Side-chain choices in a minibinder against a TIGR02594 family protein

The target is a TIGR02594 family protein from Bacteroidota, or possibly one domain of it. Its binding site spans a helix near the N-terminus, the loop that follows and neighbouring strands, mixing hydrophobic side chains with charged ones.

Target sequence: MNRAIEIGLSQIGIKEIRGRKDNPEVIKYFTEIGFDGGKFKDETAWCSAFVNWCCKKAGLEISGKLTARSWLKMGESVHSAPRLGDIVVLWREDIESWKGHVGFFVRKDKNWIWILGGNQNNEVKIKAYPQSRLLDFRRL

The starting design is a helical minibinder of 71 residues: SLREILLERVRANRGNPDFAEQLFILLDMGANRFLAAVAEVAGDSSAEAIKQGKVSKERLRELVREAQRPR

Backbone model:
Amino acid sequence: MNRAIEIGLSQIGIKEIRGRKDNPEVIKYFTEIGFDGGKFKDETAWCSAFVNWCCKKAGLEISGKLTARSWLKMGESVHSAPRLGDIVVLWREDIESWKGHVGFFVRKDKNWIWILGGNQNNEVKIKAYPQSRLLDFRRL
Amino acid sequence: SLREILLERVRANRGNPDFAEQLFILLDMGANRFLAAVAEVAGDSSAEAIKQGKVSKERLRELVREAQRPR
């Protein structure tokens, strides 16, 4: 298991408190990668902040950006052969939109991709997403 | 340390149904250090054996089921 996803697993259960975005455990994902914790506003910022935080703690390169799709330029594409801990980028709303979601690959079957990520139901957890939402798998 | 962080996560999520679902996923992916922390919090003496991969999947499933029960 690579170090970034192992660090991410240690965060399972950290969540926003009833829509509040001032939980210090969530804010740390922004501040420890150099952002003002009072500025995060949506699912995209939270999920990318989490992945950046895990990768930084693991000593890996980071996108340094709060958008999920910033990860599409990181590492190398492994779209047919993801492995545990690879980065998963999904589209959200529209495939051509700037919006997306990002997390760490856990497993997949022909219909679903299981992703460890932040801001999944407002929480760090493992959640399944339809294969049709996939943009790419990236390996750092 | 990773162990201390994991113990805190397990304790903070005791009795949480969302966390209970996560434990079965963690079992399936072979997250032995996490499962060892679950055993430690439960007072189960098998934590070191779990970390070393020396505990059967059947026993691990029972541990996860026990961790799901409210106190």
């Amino acid at each position: 298991m690579n170090r970034a996803i192992e660090i991410g697993l240690s965060q399972i259960g950290i969540k926003e408190i009833r829509g509040r975005k001032d939980n210090p455990e969530v804010i740390k994902y922004f501040t420890e990668i150099g952002f003002d914790g009072g500025k995060f506003k949506d699912e995209t910022a939270w999920c990318s902040a989490f992945v950046n935080w895990c990768c930084k703690k693991a000593g890996l390169e980071i996108s340094g950006k709060l958008t999920a799709r910033s990860w599409l330029k990181m590492g190398e594409s492994v779209h047919s052969a993801p492995r545990l801990g690879d980065i998963v980028v999904l589209w959200r709303e529209d495939i051509e939109s700037w919006k997306g979601h990002v997390g760490f690959f856990v497993r997949k079957d022909k219909n679903w991709i299981w992703i460890l990520g932040g801001n999944q139901n407002n929480e760090v957890k493992i959640k399944a997403y339809p294969q049709s939402r996939l943009l790419d798998f990236r390996r750092l | 340390s990773l162990r201390e962080i994991l113990l805190e996560r397990v304790r903070a999520n005791r009795g949480n149904p969302d966390f209970a679902e996560q434990l079965f996923i963690l079992l399936d992916m072979g997250a032995n250090r996490f499962l060892a922390a679950v055993a430690e919090v439960a007072g189960d003496s098998s934590a070191e054996a779990i970390k070393q991969g020396k505990v059967s999947k059947e026993r691990l499933r029972e541990l996860v089921r026990e961790a799901q029960r409210p106190r």

All structures and outcomes here are computed rather than measured, so the effects on binding may be mistaken. Each variant is made from and compared with the baseline, the best design so far, and its edits carry forward only if it ranks better.

The first variant, R9Q in binder helix 1, ranks far worse than the start. Binder R9 lies against target S10, Q11 and I14, where the helix runs into the loop. With glutamine the binder cannot be placed reliably, which suggests that this position needs length, positive charge or both.

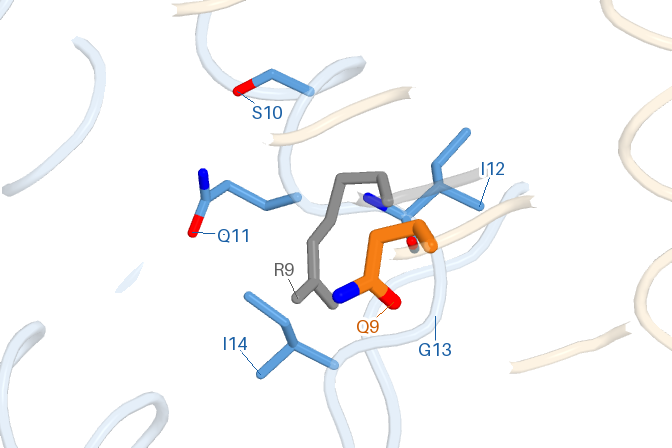
R9Q near target S10, Q11 and I14, with the old side chain gray, the new one orange and target residues blue. Here and below, any dashes link polar atoms that lie close in one sampled model; the description keeps to bonds found in a majority of the models.

F19Y+Q22Y, in helix 2, gives a large predicted loss. In the baseline both residues contact target I12, while Q22 also meets target K125 and I126 and hydrogen-bonds to the backbone of the latter. The variant has no dependable pose. A ring at 22 may disrupt that bond, but the added hydroxyl at 19 could also be responsible.

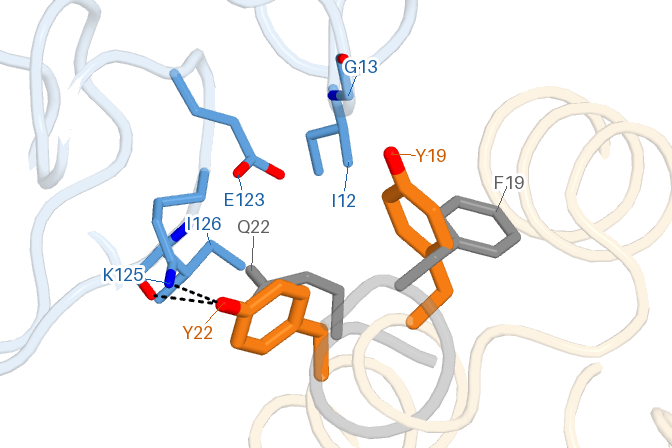
F19Y+Q22Y beside target I12, K125 and I126.

N13Y+I25F ranks far worse. Binder N13, in helix 1, only grazes target I12 and G13, and binder I25, in helix 2, rests on target I126. Either aromatic replacement might crowd the interface, although the uncertain pose and the paired edits leave the cause open.

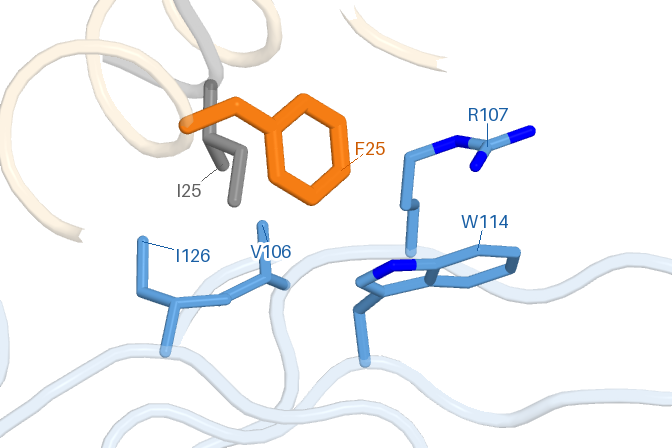
I25F with target V106, R107, W114 and I126.

A31V, in the loop after helix 2, ranks about the same. Alanine brushes target M1, and valine adds only a light touch on target L9. Binder L26 gains contact with target I126, while it and binder M29 lose target L9. Packing seems to be redistributed with no net benefit, and alanine stays.

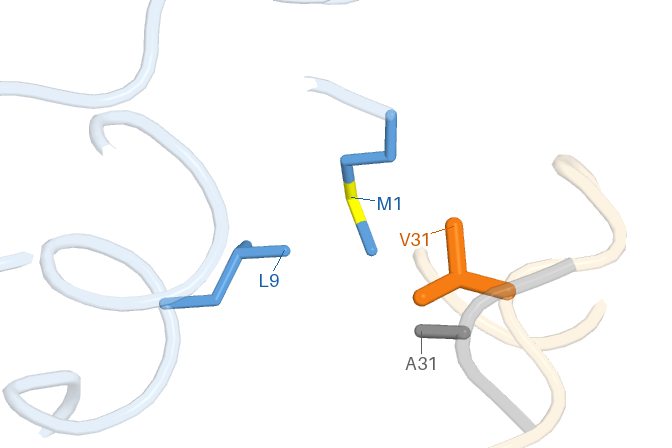
A31V near target M1 and L9.

A predicted loss follows from N13S+R33H. Binder R33, in helix 3, forms a salt bridge with target E6 that a shorter, mostly neutral histidine would be unlikely to keep. Serine at 13 also has less reach toward the target loop. Without a reliable model of the complex, neither explanation can be preferred.

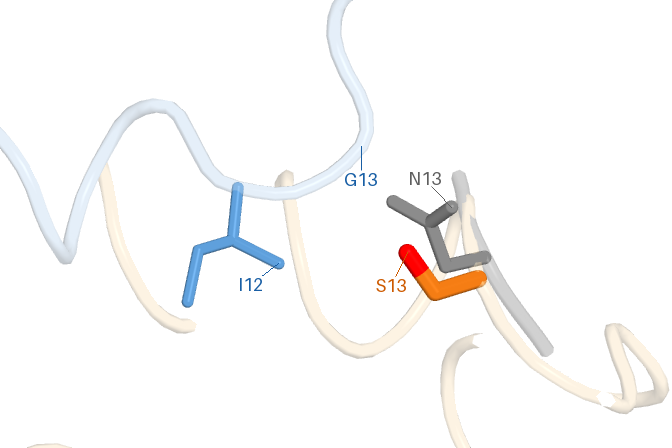
N13S beside target I12 and G13.

R33K ranks better and becomes the baseline. Lysine keeps the salt bridge with target E6 and also lays its side chain against that residue. The predicted gain plausibly comes from a closer fit with the positive charge preserved.

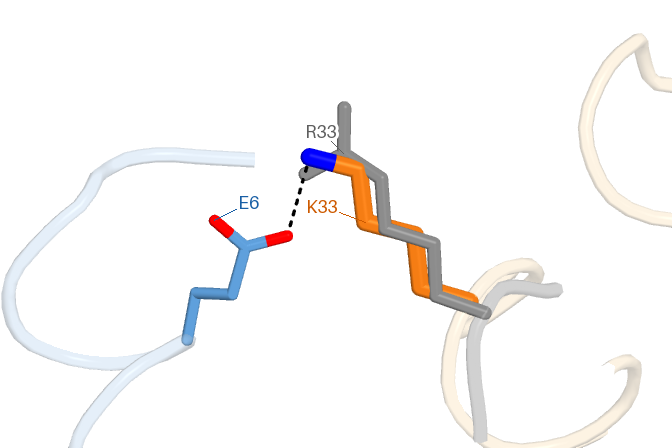
R33K with target E6.

Q22N brings a large predicted loss. Binder Q22 sits against target I126 and hydrogen-bonds to its backbone, whereas the variant finds no convincing position. Asparagine offers the same amide on a chain one methylene shorter. Because a strand backbone can do little to meet it, inadequate reach is a likely cause.

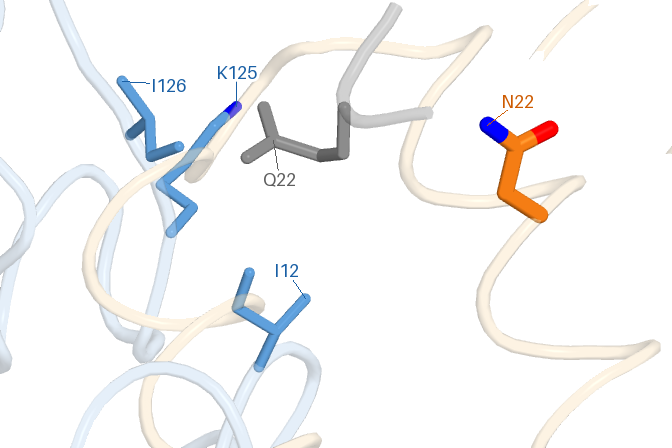
Q22N laid onto the earlier design's pose, with target I12, K125 and I126.

L6Y, in helix 1, ranks far better and is carried forward with R33K. Leucine contacts target S10. Tyrosine keeps that contact, extends to target L9 and hydrogen-bonds to the backbone of target E6. A broad ring tipped with a hydroxyl appears well suited to this helix, which offers both a nonpolar surface and a polar partner.

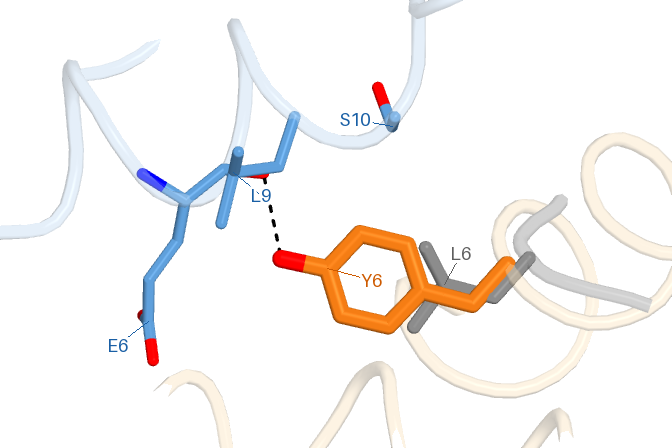
L6Y beside target E6, L9 and S10.

D18L, in helix 2, ranks far worse. Binder D18 forms a salt bridge with target K125 while lying near the similarly charged target E123. Leucine removes both the attraction and the possible repulsion, and the pose becomes uncertain. The salt bridge apparently matters more, and a hydrophobic group may fit poorly among these charges.

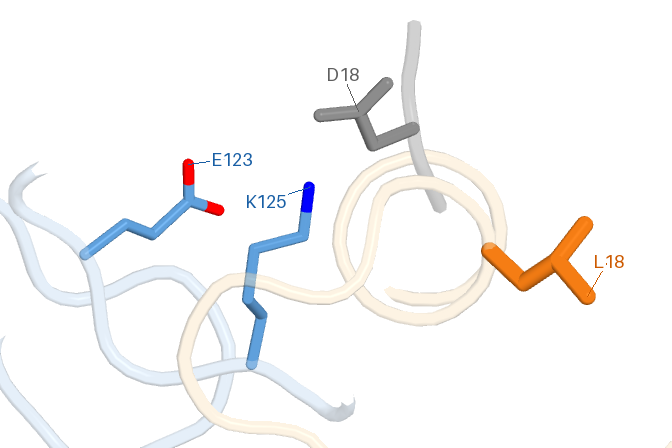
D18L laid onto the earlier design's pose, with target E123 and K125.

Y6M+A31L produces a predicted loss. Methionine retains target S10 but gives up tyrosine's backbone bond and its contact with target L9, while leucine at 31 merely skims target M1, L84 and V106. Other contacts shift both ways: binder M29 reaches target R107, for example, and binder N13 loses a hydrogen bond to the target I12 backbone. Removing tyrosine is the likelier cause, though the pair does not isolate it.

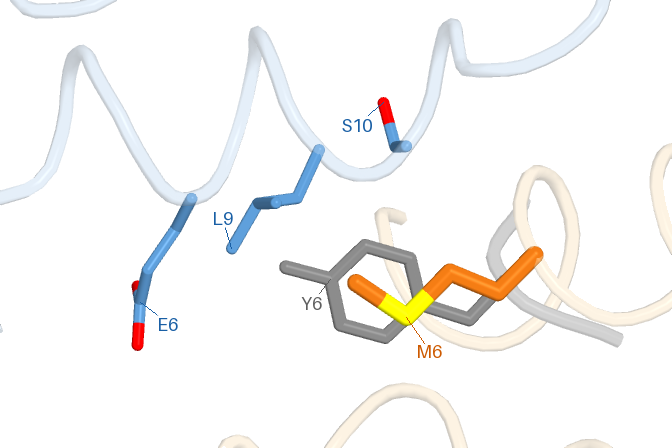
Y6M with target E6, L9 and S10.

I5A+M29V ranks better, and both edits join the baseline. Alanine at 5 largely withdraws from target S10. Valine at 29, in helix 2, keeps target L84 and V106 and exchanges target L9 for R107. Binder I25 now meets that arginine too, binder D28 forms a salt bridge with it, and binder L26 trades target I12 for I126. The smaller side chains may let helix 2 settle toward the strands, but neither edit can take the credit alone.

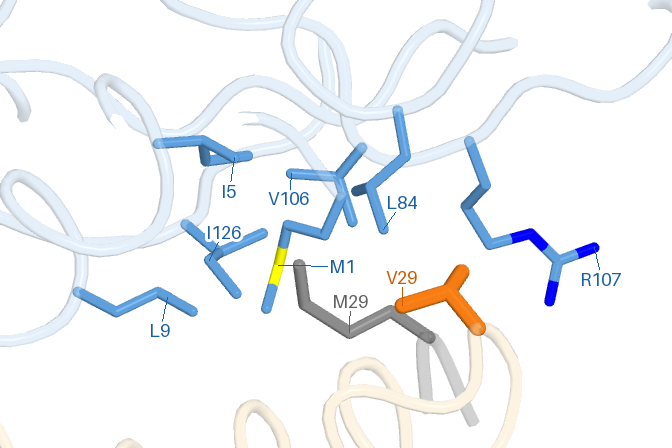
M29V among target L9, L84, V106 and R107.

With Q22V, the design ranks worse. Glutamine's backbone bond to target I126 and its packing against target K125 and I126 give way to faint contacts with target I12 and I126. Binder I25 also loses target R107. Valine is short and has no polar side-chain group, so the result again points to a need for an amide with sufficient reach.

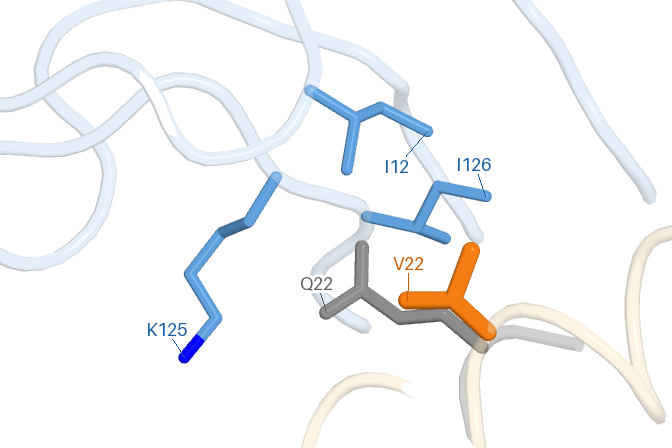
Q22V near target I12, K125 and I126.

R9K leaves the ranking essentially unchanged, so arginine remains. In this baseline, binder R9 runs along target S10, Q11 and I12 and hydrogen-bonds to the I12 backbone. Lysine contacts target S10, Q11 and I14 without that bond. Taken with R9Q, this suggests that a long, positive side chain matters more than the particular hydrogen bond.

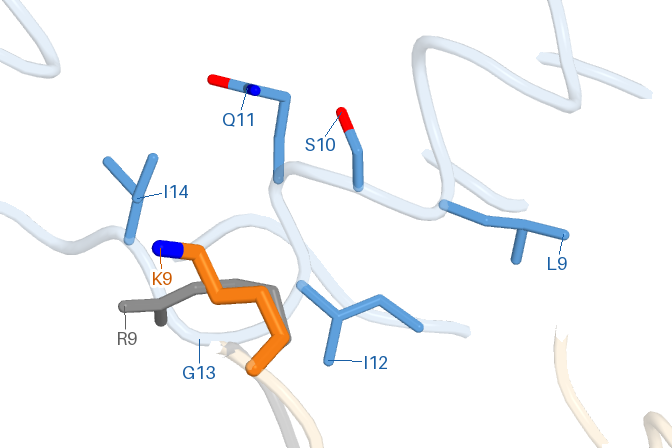
R9K alongside target residues L9 through I14.

D18K+L26K results in a large predicted loss, with no trustworthy pose. Lysine at 18 replaces the salt-bridge partner of target K125 with a like charge. Lysine at 26 puts a charge where leucine lies against the hydrophobic target L9 and I126. Either change could account for the outcome.

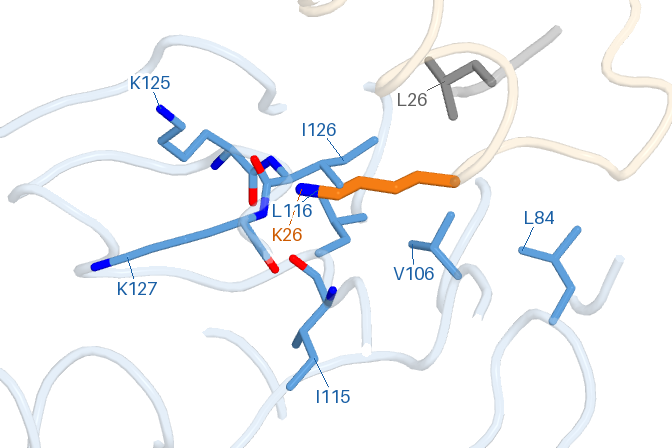
L26K laid onto the earlier design's pose, with target residues including L84, V106 and I126.

D28Q shows neither a clear predicted gain nor a loss, and aspartate is kept. The salt bridge with target R107 is replaced by a hydrogen bond and packing against the same arginine. A neutral polar partner seems to serve about as well here as a charged one.

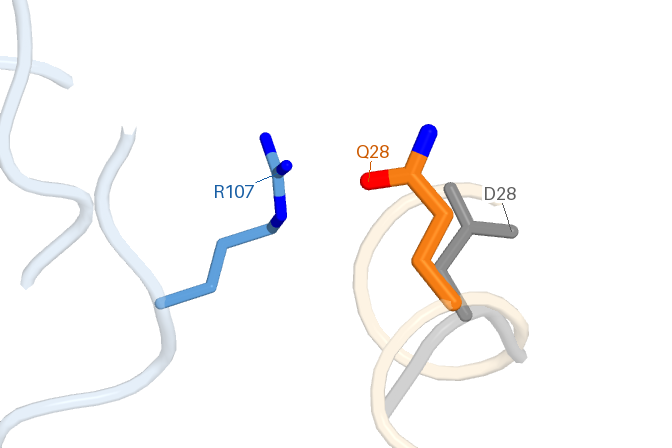
D28Q with target R107.

L26Q ranks far worse. Leucine spans target L9 and I126, linking the helix and strand sides of the site, while glutamine keeps only L9. Binder D18 is no longer close to target E123, but any relief from repulsion is evidently insufficient. Lost packing and a polar amide in hydrophobic surroundings probably explain the result, consistent with the variant containing L26K.

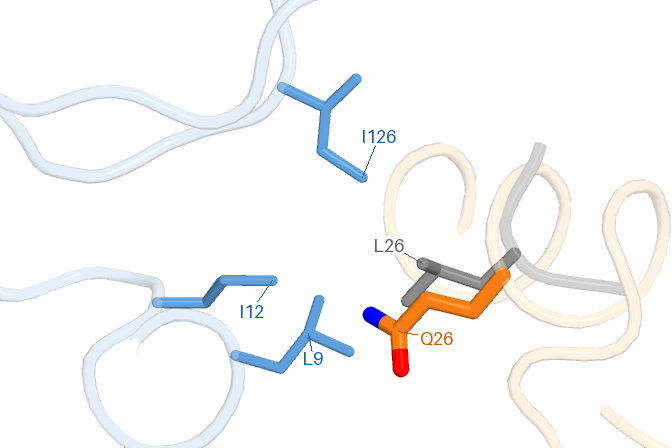
L26Q beside target L9, I12 and I126.

The best design overall carries I5A+L6Y+M29V+R33K. It ranks far better than the start, and its interface is predicted with confidence.

Final sequence: SLREAYLERVRANRGNPDFAEQLFILLDVGANKFLAAVAEVAGDSSAEAIKQGKVSKERLRELVREAQRPR

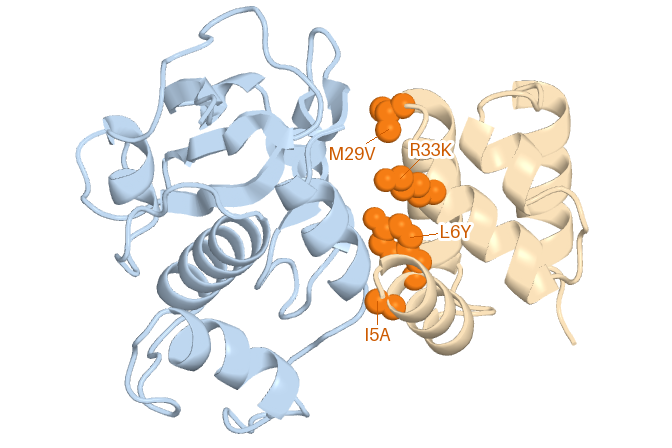
The whole final complex, with the target pale blue, the binder pale orange and side chains that differ from the start as orange spheres.

Along the target's helix and adjoining loop, the predictions favor tyrosine at binder position 6, for packing and a backbone hydrogen bond, and arginine or lysine at 9. Lysine is preferred at binder position 33, opposite target E6. On binder helix 2 they favor aspartate at 18 beside target K125, glutamine at 22 to reach the target I126 backbone, and leucine at 26 across target L9 and I126. Binder F19, I25 and F34 supply further hydrophobic contact, though none is tested alone. Alanine at 5 and valine at 29 are favored as a pair, while position 28 accepts aspartate or glutamine against target R107.

The predictions disfavor glutamine at binder position 9, a shorter side chain at 22, a hydrophobic replacement for the acid at 18 and a polar residue at 26. Tyrosine at 13, 19 or 22, phenylalanine at 25, lysine at 18, methionine at 6 and histidine at 33 also warrant caution, although that evidence comes only from paired edits.